The binder covers a patch of bacterial thioredoxin made mostly of loops and the start of a helix. An exposed tryptophan lies beside the target's two active-site cysteines, with valines, threonines, a tyrosine and acidic side chains nearby.

Target sequence: MSVPHLTTADYEQKVGDYKKVDKWTFKGERPCLVDFYTTWCVYCKNLNPILDDLKKEFAGKVDFYKVDLDKEPKLEEAYNIRTVPTLLLCRADGSYKQMLGTVSKLELKKIIEKELL

Starting minibinder, 93 residues: GLSEDRKFRILSLVQKFMYEVFSKLRKAGGEVDDEEIEKAVESALYIPFYKDKKIENFSEEEKKFILEHARISLKQYKEYLREKREEEEEEEQ

Predicted starting complex, target first:
């Protein structure tokens, strides 16, 4: 099953309150990775199969989500997204890390293991 | 051929440049003049690329890689605009 898409409302329920980025309260049961993308982003499409593979490999340990920034501009503004793909690595303790998504599958797998597990 | 590391670095710069261009157009209503967009795509060749605090020149192979990806991004942005316009027309009916 492919990585699910979140609206802003879904994001608030499953990830956290985007309006309080500096006083973040994580809502998820597990660490998660959120892929911020647009449909006109070439490399974002290349990332899709990588994320589908990793979703399977980390099933039950890390949740994966996607957000279309053209449909969810409040999230673009809240996280000051200045390029795509941008990944948000959300930890269970409420901290998070923002990174560029232009990485290989091997590199992203290592980052997930280090930062979220 | 290009190393995978250099290829990813160049792609990141091109993607950031195109995102900035298209985000400004998106906020201004999304209409594009084809000639202005082609000039913007070609200006991707002049994106500053630093190594050890020095600007590096792109090879001919790298220039082709940049233009190819910039033009693919433009094609996808135009398709996004077309789809968005169709959605708006359907909602107005």
């Amino acid at each position: 099953m492919s990585v699910p898409h979140l609206t802003t409302a879904d994001y608030e329920q499953k990830v956290g309150d985007y309006k309080k980025v500096d006083k973040w309260t994580f809502k998820g049961e597990r660490p998660c990775l959120v892929d911020f993308y647009t449909t006109w982003c070439v490399y974002c499409k290349n990332l899709n199969p990588i994320l589908d593979d990793l979703k399977k490999e980390f099933a039950g340990k890390v949740d994966f989500y996607k957000v279309d920034l053209d449909k969810e501009p409040k999230l673009e503004e809240a996280y000051n997204i200045r390029t795509v793909p941008t990944l948000l690595l959300c930890r269970a303790d409420g901290s998070y890390k923002q990174m560029l998504g232009t990485v290989s599958k091997l590199e992203l797998k290592k980052i997930i293991e280090k930062e979220l597990l | 051929g290009l190393s995978e590391d250099r290829k990813f670095r160049i792609l990141s710069l091109v993607q950031k440049f195109m995102y900035e261009v298209f985000s400004k157009l998106r906020k201004a209503g999304g209409e594009v003049d084809d000639e202005e967009i082609e000039k913007a795509v070609e200006s991707a060749l002049y994106i500053p690329f630093y190594k050890d605090k020095k600007i590096e020149n792109f090879s001919e192979e790298e220039k082709k890689f940049i233009l190819e990806h910039a033009r693919i991004s433009l094609k996808q942005y135009k398709e996004y605009l077309r789809e968005k316009r169709e959605e708006e027309e359907e909602e107005e009916q």

The binder meets this surface with helices 1 and 3. Every structure and binding outcome here is computed rather than measured. Each step makes one or two swaps in the working design, the best one so far.

## Step 1: Y19F

Binder Tyr19, in helix 1, rests against target Trp40, Arg82, Thr83 and Val84 and hydrogen-bonds to Glu76. What happens to predicted affinity with Y19F?

It rises sharply, and the swap joins the working design. Phe19 gives up the hydrogen bond but adds target Leu69 and Ile81 to its neighbours, while binder His69 gains contact with target Val42. This largely nonpolar pocket probably suits a ring without a hydroxyl.

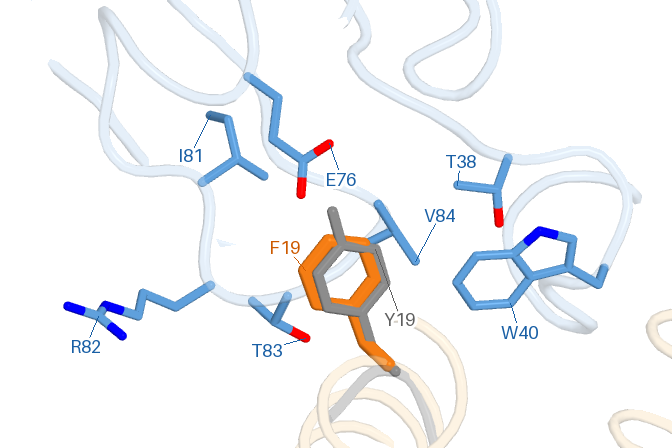
Y19F, with the old side chain gray, the new one orange and target residues, including Trp40, Glu76 and Ile81, blue. Each close-up shows one of several predicted models, with close polar atoms joined by dashes; the text goes by what most predictions agree on, which may be fewer bonds.

## Step 2: F19L

Binder Phe19 now sits between target Trp40, Leu69 and the loop from Ile81 to Val84. Is modelled binding tighter or looser after F19L?

Much looser, so Phe19 stays. The binder can no longer be placed reliably. Leucine is also hydrophobic, which suggests that the ring's size and flatness matter.

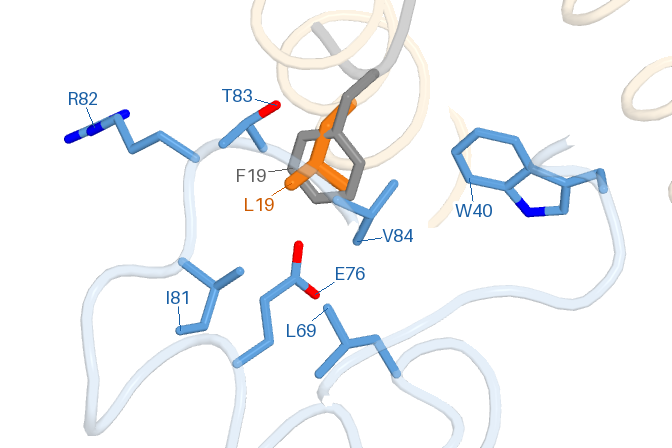
F19L beside target Trp40, Leu69, Ile81 and Val84.

## Step 3: I72T and Y80Q

In binder helix 3, Ile72 touches target Val42, and Tyr80 lies against target Trp40 and Asp70. Do I72T and Y80Q favour or disfavour predicted complex formation?

They disfavour it and are dropped. Thr72 still meets Val42. Gln80 hydrogen-bonds to target Thr39 and Asp70 but leaves Trp40, possibly a poor trade, though either swap could be responsible.

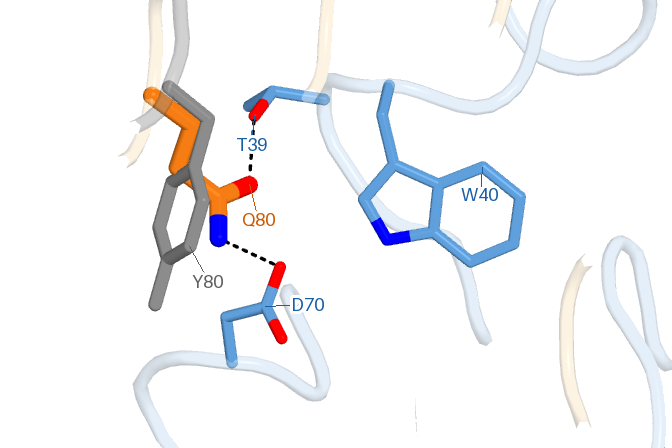
Y80Q beside target Thr39, Trp40 and Asp70.

## Step 4: F19L and H69F

Binder Phe19 fills the pocket beside target Trp40, and His69, in helix 3, touches target Val42. What are F19L and H69F expected to do to binding?

Diminish it greatly, so neither is kept. No dependable bound structure emerges. F19L alone does the same, so little can be learned about H69F.

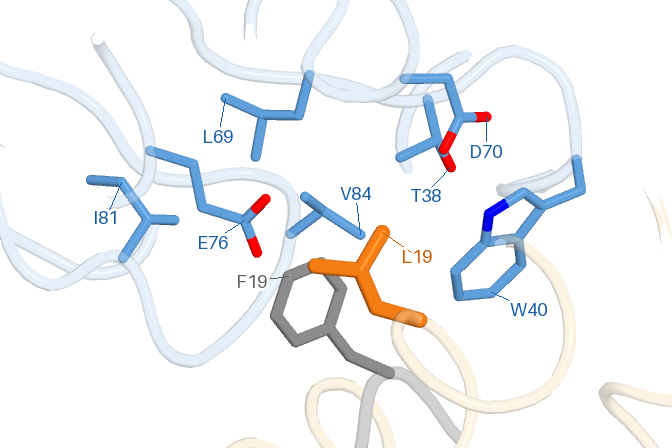
F19L among target Trp40, Leu69 and Ile81.

## Step 5: S12A and S23H

In binder helix 1, Ser12 grazes target Thr83, Leu100 and Thr102, and Ser23 grazes target Trp40 and Glu76. With S12A and S23H, is predicted binding stronger or weaker?

Weaker, and both serines stay. Ala12 meets Thr102 and His23 hydrogen-bonds to Glu76, but binder Gln15 loses its bond to the target Val84 backbone. Binder Phe19 and His69 also part from target Ile81 and Val42, respectively. The new contacts may come at the cost of the wider fit.

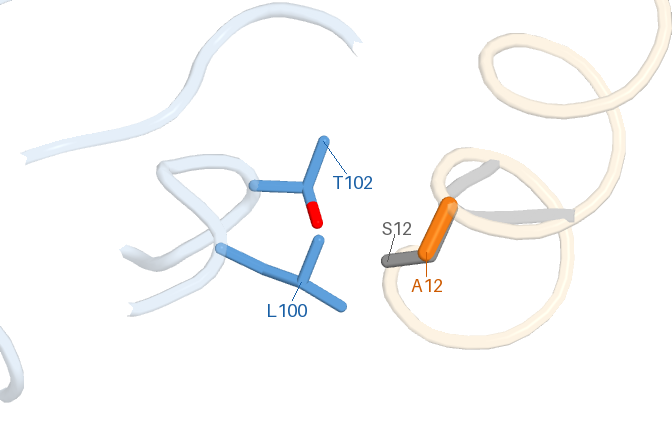
S12A beside target Leu100 and Thr102.

## Step 6: L11I and I72E

Binder Leu11, in helix 1, contacts target Tyr43 and Thr102, while Ile72 contacts target Val42. Does the variant with L11I and I72E gain or lose computed affinity?

It gains affinity, and both swaps carry forward. The new side chains keep the same partners, so the contacts do not explain the gain, and neither swap can be credited alone.

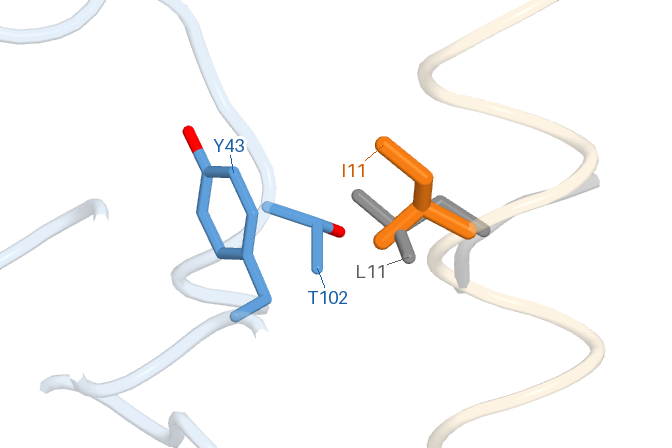
L11I beside target Tyr43 and Thr102.

## Step 7: F8E and F22Y

In binder helix 1, Phe8 covers target Tyr43, Thr102, Val103 and Ser104, and Phe22 leans on target Trp40. What happens to predicted affinity with F8E and F22Y?

It falls steeply, and both are discarded. Tyr22 still reaches Trp40, but Glu8 finds no lasting partner. Losing the ring at position 8 is a plausible cause, although Tyr22 may contribute.

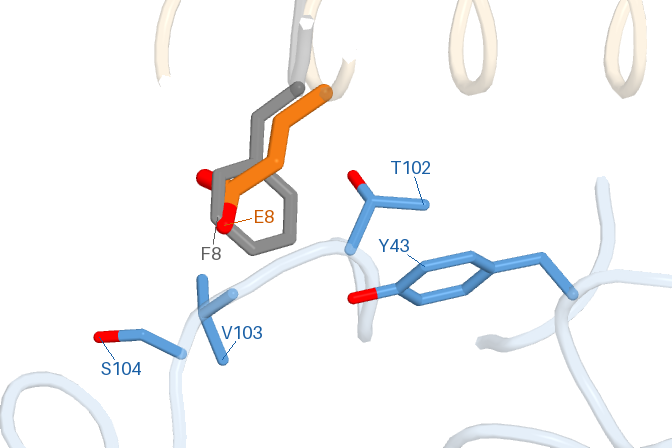
F8E beside target Tyr43, Thr102, Val103 and Ser104.

## Step 8: F22Y and Y77V

Binder Phe22 and Tyr77 meet target Trp40 from helices 1 and 3. Is modelled binding tighter or looser after F22Y and Y77V?

Far looser, so the working design stands. Both positions still touch Trp40, now joined by binder Met18, and binder Tyr22 and Tyr80 hydrogen-bond to target Asp70. However, binder His69 and Glu72 lose target Val42, suggesting that helix 3 sits less well.

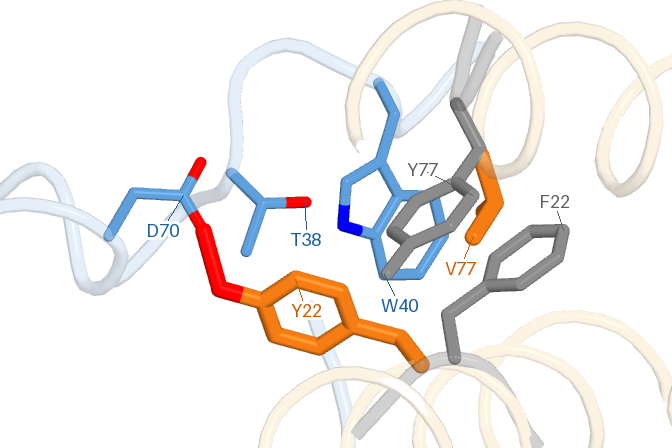
F22Y and Y77V around target Thr38, Trp40 and Asp70.

## Step 9: S73A and Y80Q

In binder helix 3, Ser73 only brushes target Trp40 and Val42, while Tyr80 rests on target Trp40 and Asp70. Do S73A and Y80Q favour or disfavour predicted complex formation?

They strongly disfavour it and are set aside. Ala73 remains marginal, Gln80 again exchanges Trp40 for hydrogen bonds to target Thr39 and Asp70, and binder Gln15 loses target Tyr43. Two setbacks involving Y80Q suggest that the ring matters, though neither isolates it.

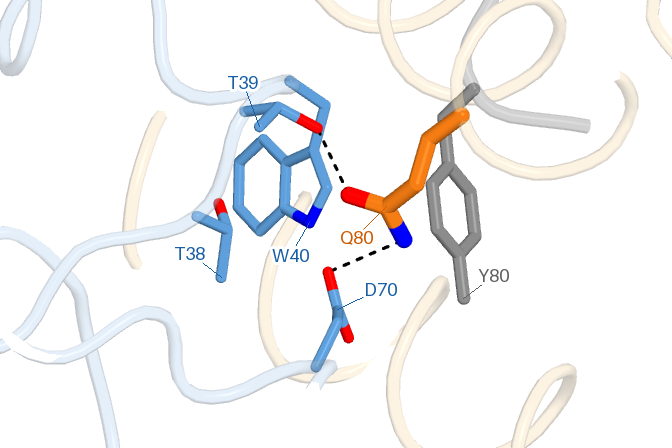
Y80Q near target Thr38, Thr39, Trp40 and Asp70.

## Step 10: F8P and Q15A

Binder Phe8 and Gln15, in helix 1, both touch target Tyr43, and Gln15 also hydrogen-bonds to the target Val84 backbone. What are F8P and Q15A expected to do to binding?

Diminish it, so neither stays. Pro8 merely skims target Thr102, as Ala15 does target Thr83 and Val84. Lost packing and the missing hydrogen bond probably both count.

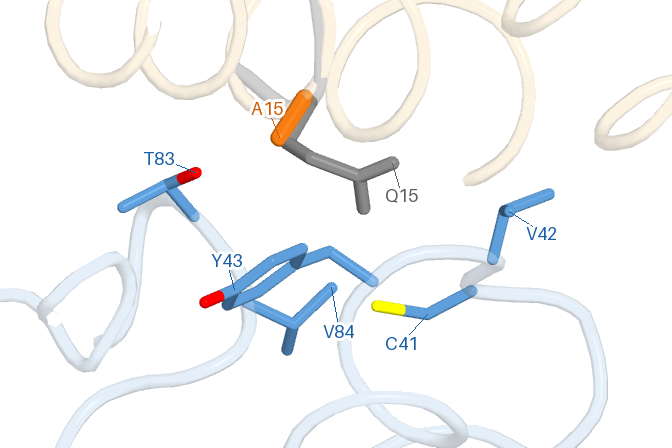
Q15A beside target Tyr43, Thr83 and Val84.

## Step 11: F8G and F19Q

Binder Phe8 lies against target Tyr43, and Phe19 occupies the pocket by target Trp40. With F8G and F19Q, is predicted binding stronger or weaker?

Much weaker, and both rings are retained. The variant has no trustworthy placement, plausibly because two hydrophobic anchors disappear together.

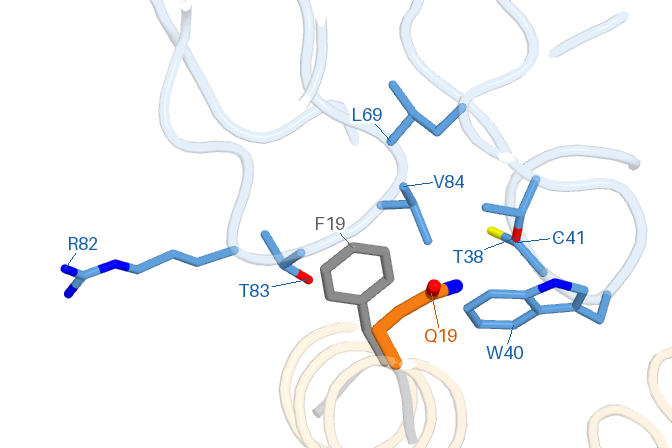
F19Q, laid onto the earlier design's pose, near target Trp40, Leu69 and Val84.

## Step 12: R26Y and Q76G

Binder Arg26, in helix 1, forms salt bridges with target Asp70 and Glu76. Binder Gln76, in helix 3, touches target Trp40, Val42 and Lys45. Does the variant with R26Y and Q76G gain or lose computed affinity?

It loses a great deal and is dropped. Its bound position is uncertain, so new contacts cannot be read. Tyrosine removes a complementary charge, and glycine may loosen the helix as well as removing packing.

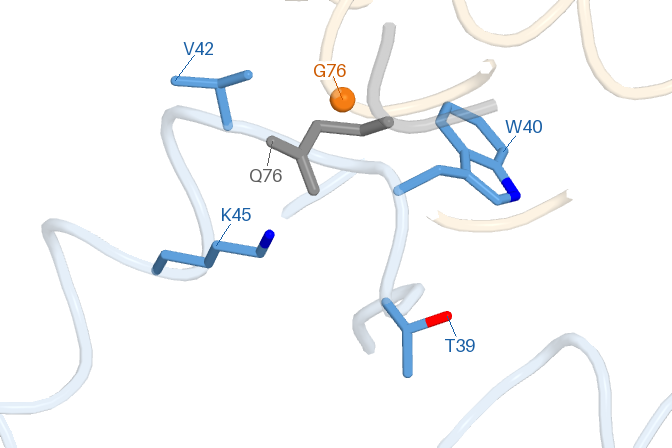
Q76G beside target Trp40, Val42 and Lys45.

## Step 13: E4R and F8W

In binder helix 1, Glu4 just reaches target Ser104, and Phe8 spans target Tyr43 and Thr102 to Ser104. What happens to predicted affinity with E4R and F8W?

It falls, and the working design is unchanged. Arg4 makes no persistent contact, while Trp8 keeps all of phenylalanine's partners. The contacts leave the cause unclear.

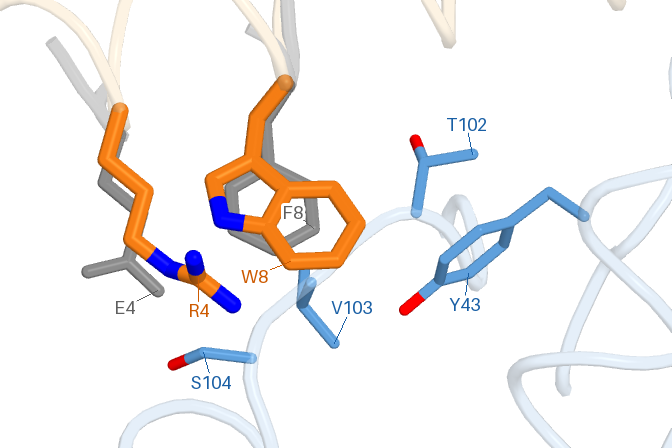
F8W and E4R near target Tyr43, Thr102 and Ser104.

## Step 14: K16P

Binder Lys16, in helix 1, meets target Thr83 through packing and a backbone hydrogen bond. Is modelled binding tighter or looser after K16P?

Looser, so lysine stays. Pro16 touches Thr83 without the bond, and binder Gln15 slips off target Tyr43. Proline, which lacks an amide hydrogen, may distort the helix.

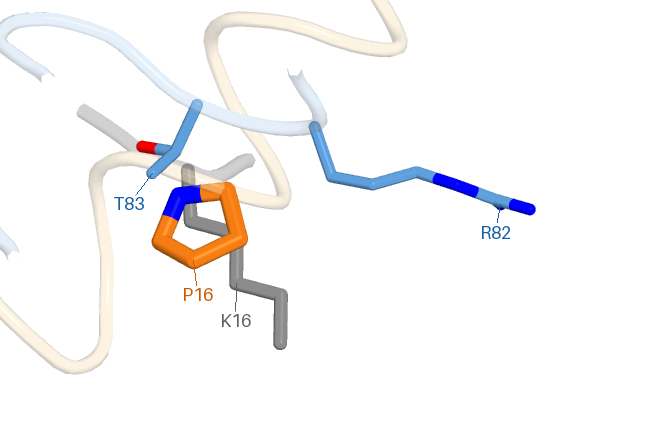
K16P beside target Arg82 and Thr83.

## Step 15: K16R and Y77R

Binder Lys16 holds target Thr83, and Tyr77 flanks target Trp40. Do K16R and Y77R favour or disfavour predicted complex formation?

They disfavour it heavily and are not kept. Both arginines preserve those contacts, and binder Phe19 gains target Glu76, but binder Tyr80 loses Trp40 and binder Gln15 loses target Tyr43. Disturbed aromatic packing around the tryptophan is one possible cause.

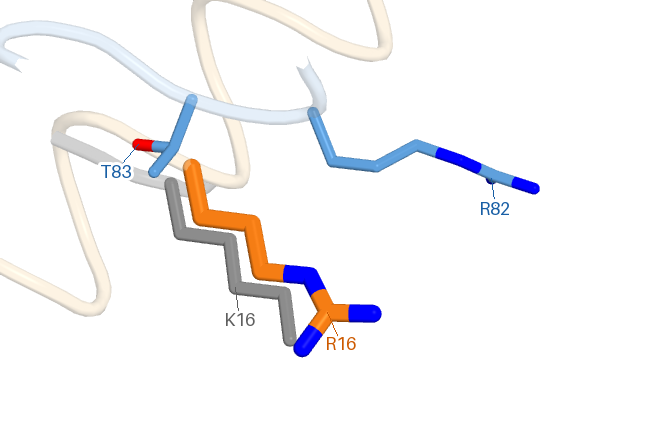
K16R beside target Arg82 and Thr83.

## Step 16: R26H

Binder Arg26 pairs with target Asp70 and Glu76. What is R26H expected to do to binding?

Diminish it, so arginine remains. His26 has no stable hold on the target. Shorter and mostly uncharged, it probably cannot bridge the two carboxylates.

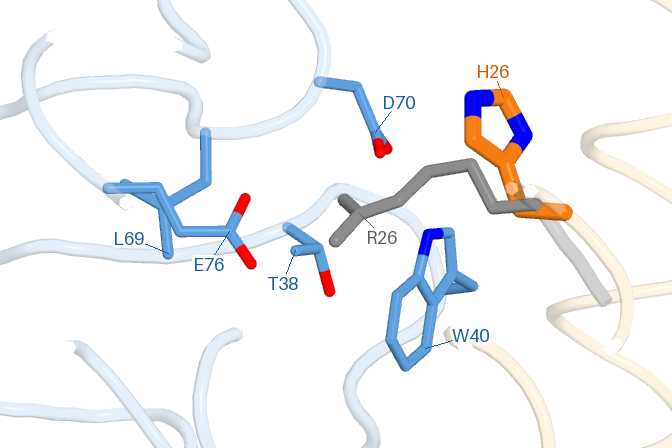
R26H near target Trp40, Asp70 and Glu76.

## Step 17: H69Y and S73N

Binder His69 rests on target Val42, and Ser73 lightly touches target Trp40 and Val42. With H69Y and S73N, is predicted binding stronger or weaker?

Stronger, and both enter the working design. Each packs against Val42, with Tyr69 hydrogen-bonding to the target backbone at Tyr43 and Asn73 at Val42. Binder Gln15 moves its bond from the target backbone at Val84 to that at Tyr43. The longer polar side chains seem to reach available backbone groups, though their separate effects are unknown.

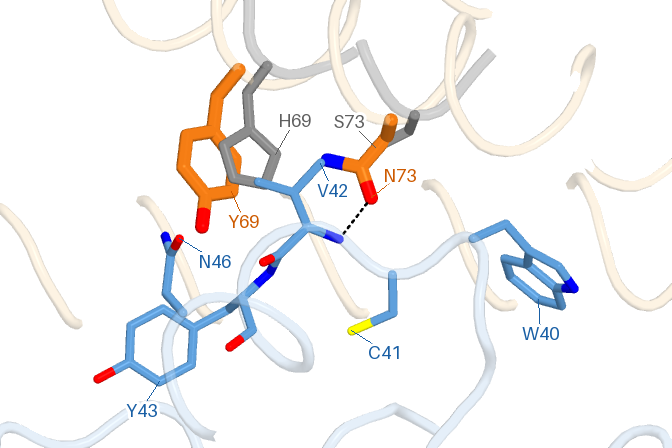
H69Y and S73N beside target Trp40, Val42 and Tyr43.

## What this target wants

The best design carries L11I, Y19F, H69Y, I72E and S73N, and is predicted to bind far better than the start, with a confidently modelled interface.

Final sequence: GLSEDRKFRIISLVQKFMFEVFSKLRKAGGEVDDEEIEKAVESALYIPFYKDKKIENFSEEEKKFILEYARENLKQYKEYLREKREEEEEEEQ

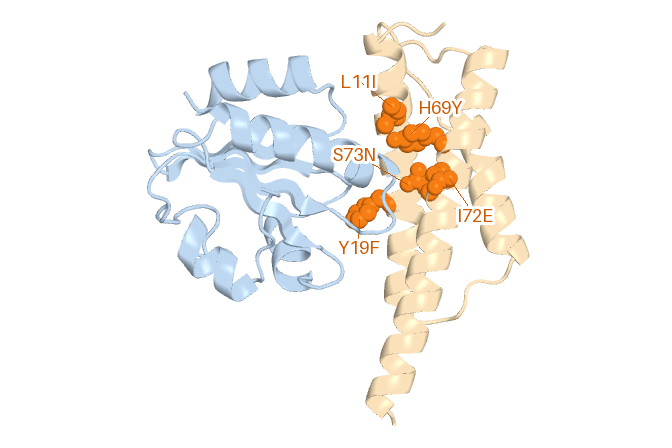
The whole final complex, with the target pale blue, the binder pale orange and side chains that differ from the start as orange spheres.

The predictions favour a binder that surrounds target Trp40 with aromatic rings. The clearest case is Phe19, preferred over both tyrosine and leucine. Support for binder Phe22, Tyr77 and Tyr80 comes from paired swaps, as does that for Phe8 and Ile11 against target Tyr43 and Thr102.

Around this core, they favour a long, positive side chain, binder Arg26, facing target Asp70 and Glu76, along with Lys16 against target Thr83. Binder Gln15, Tyr69 and Asn73 supply polar groups that reach the target backbone, and binder Gln76 bonds to target Lys45.

They argue against shrinking the aromatic anchors or making them more polar, removing the charge at binder position 26, and putting proline or glycine in the contact helices. New hydrogen bonds appear most useful when the existing packing survives.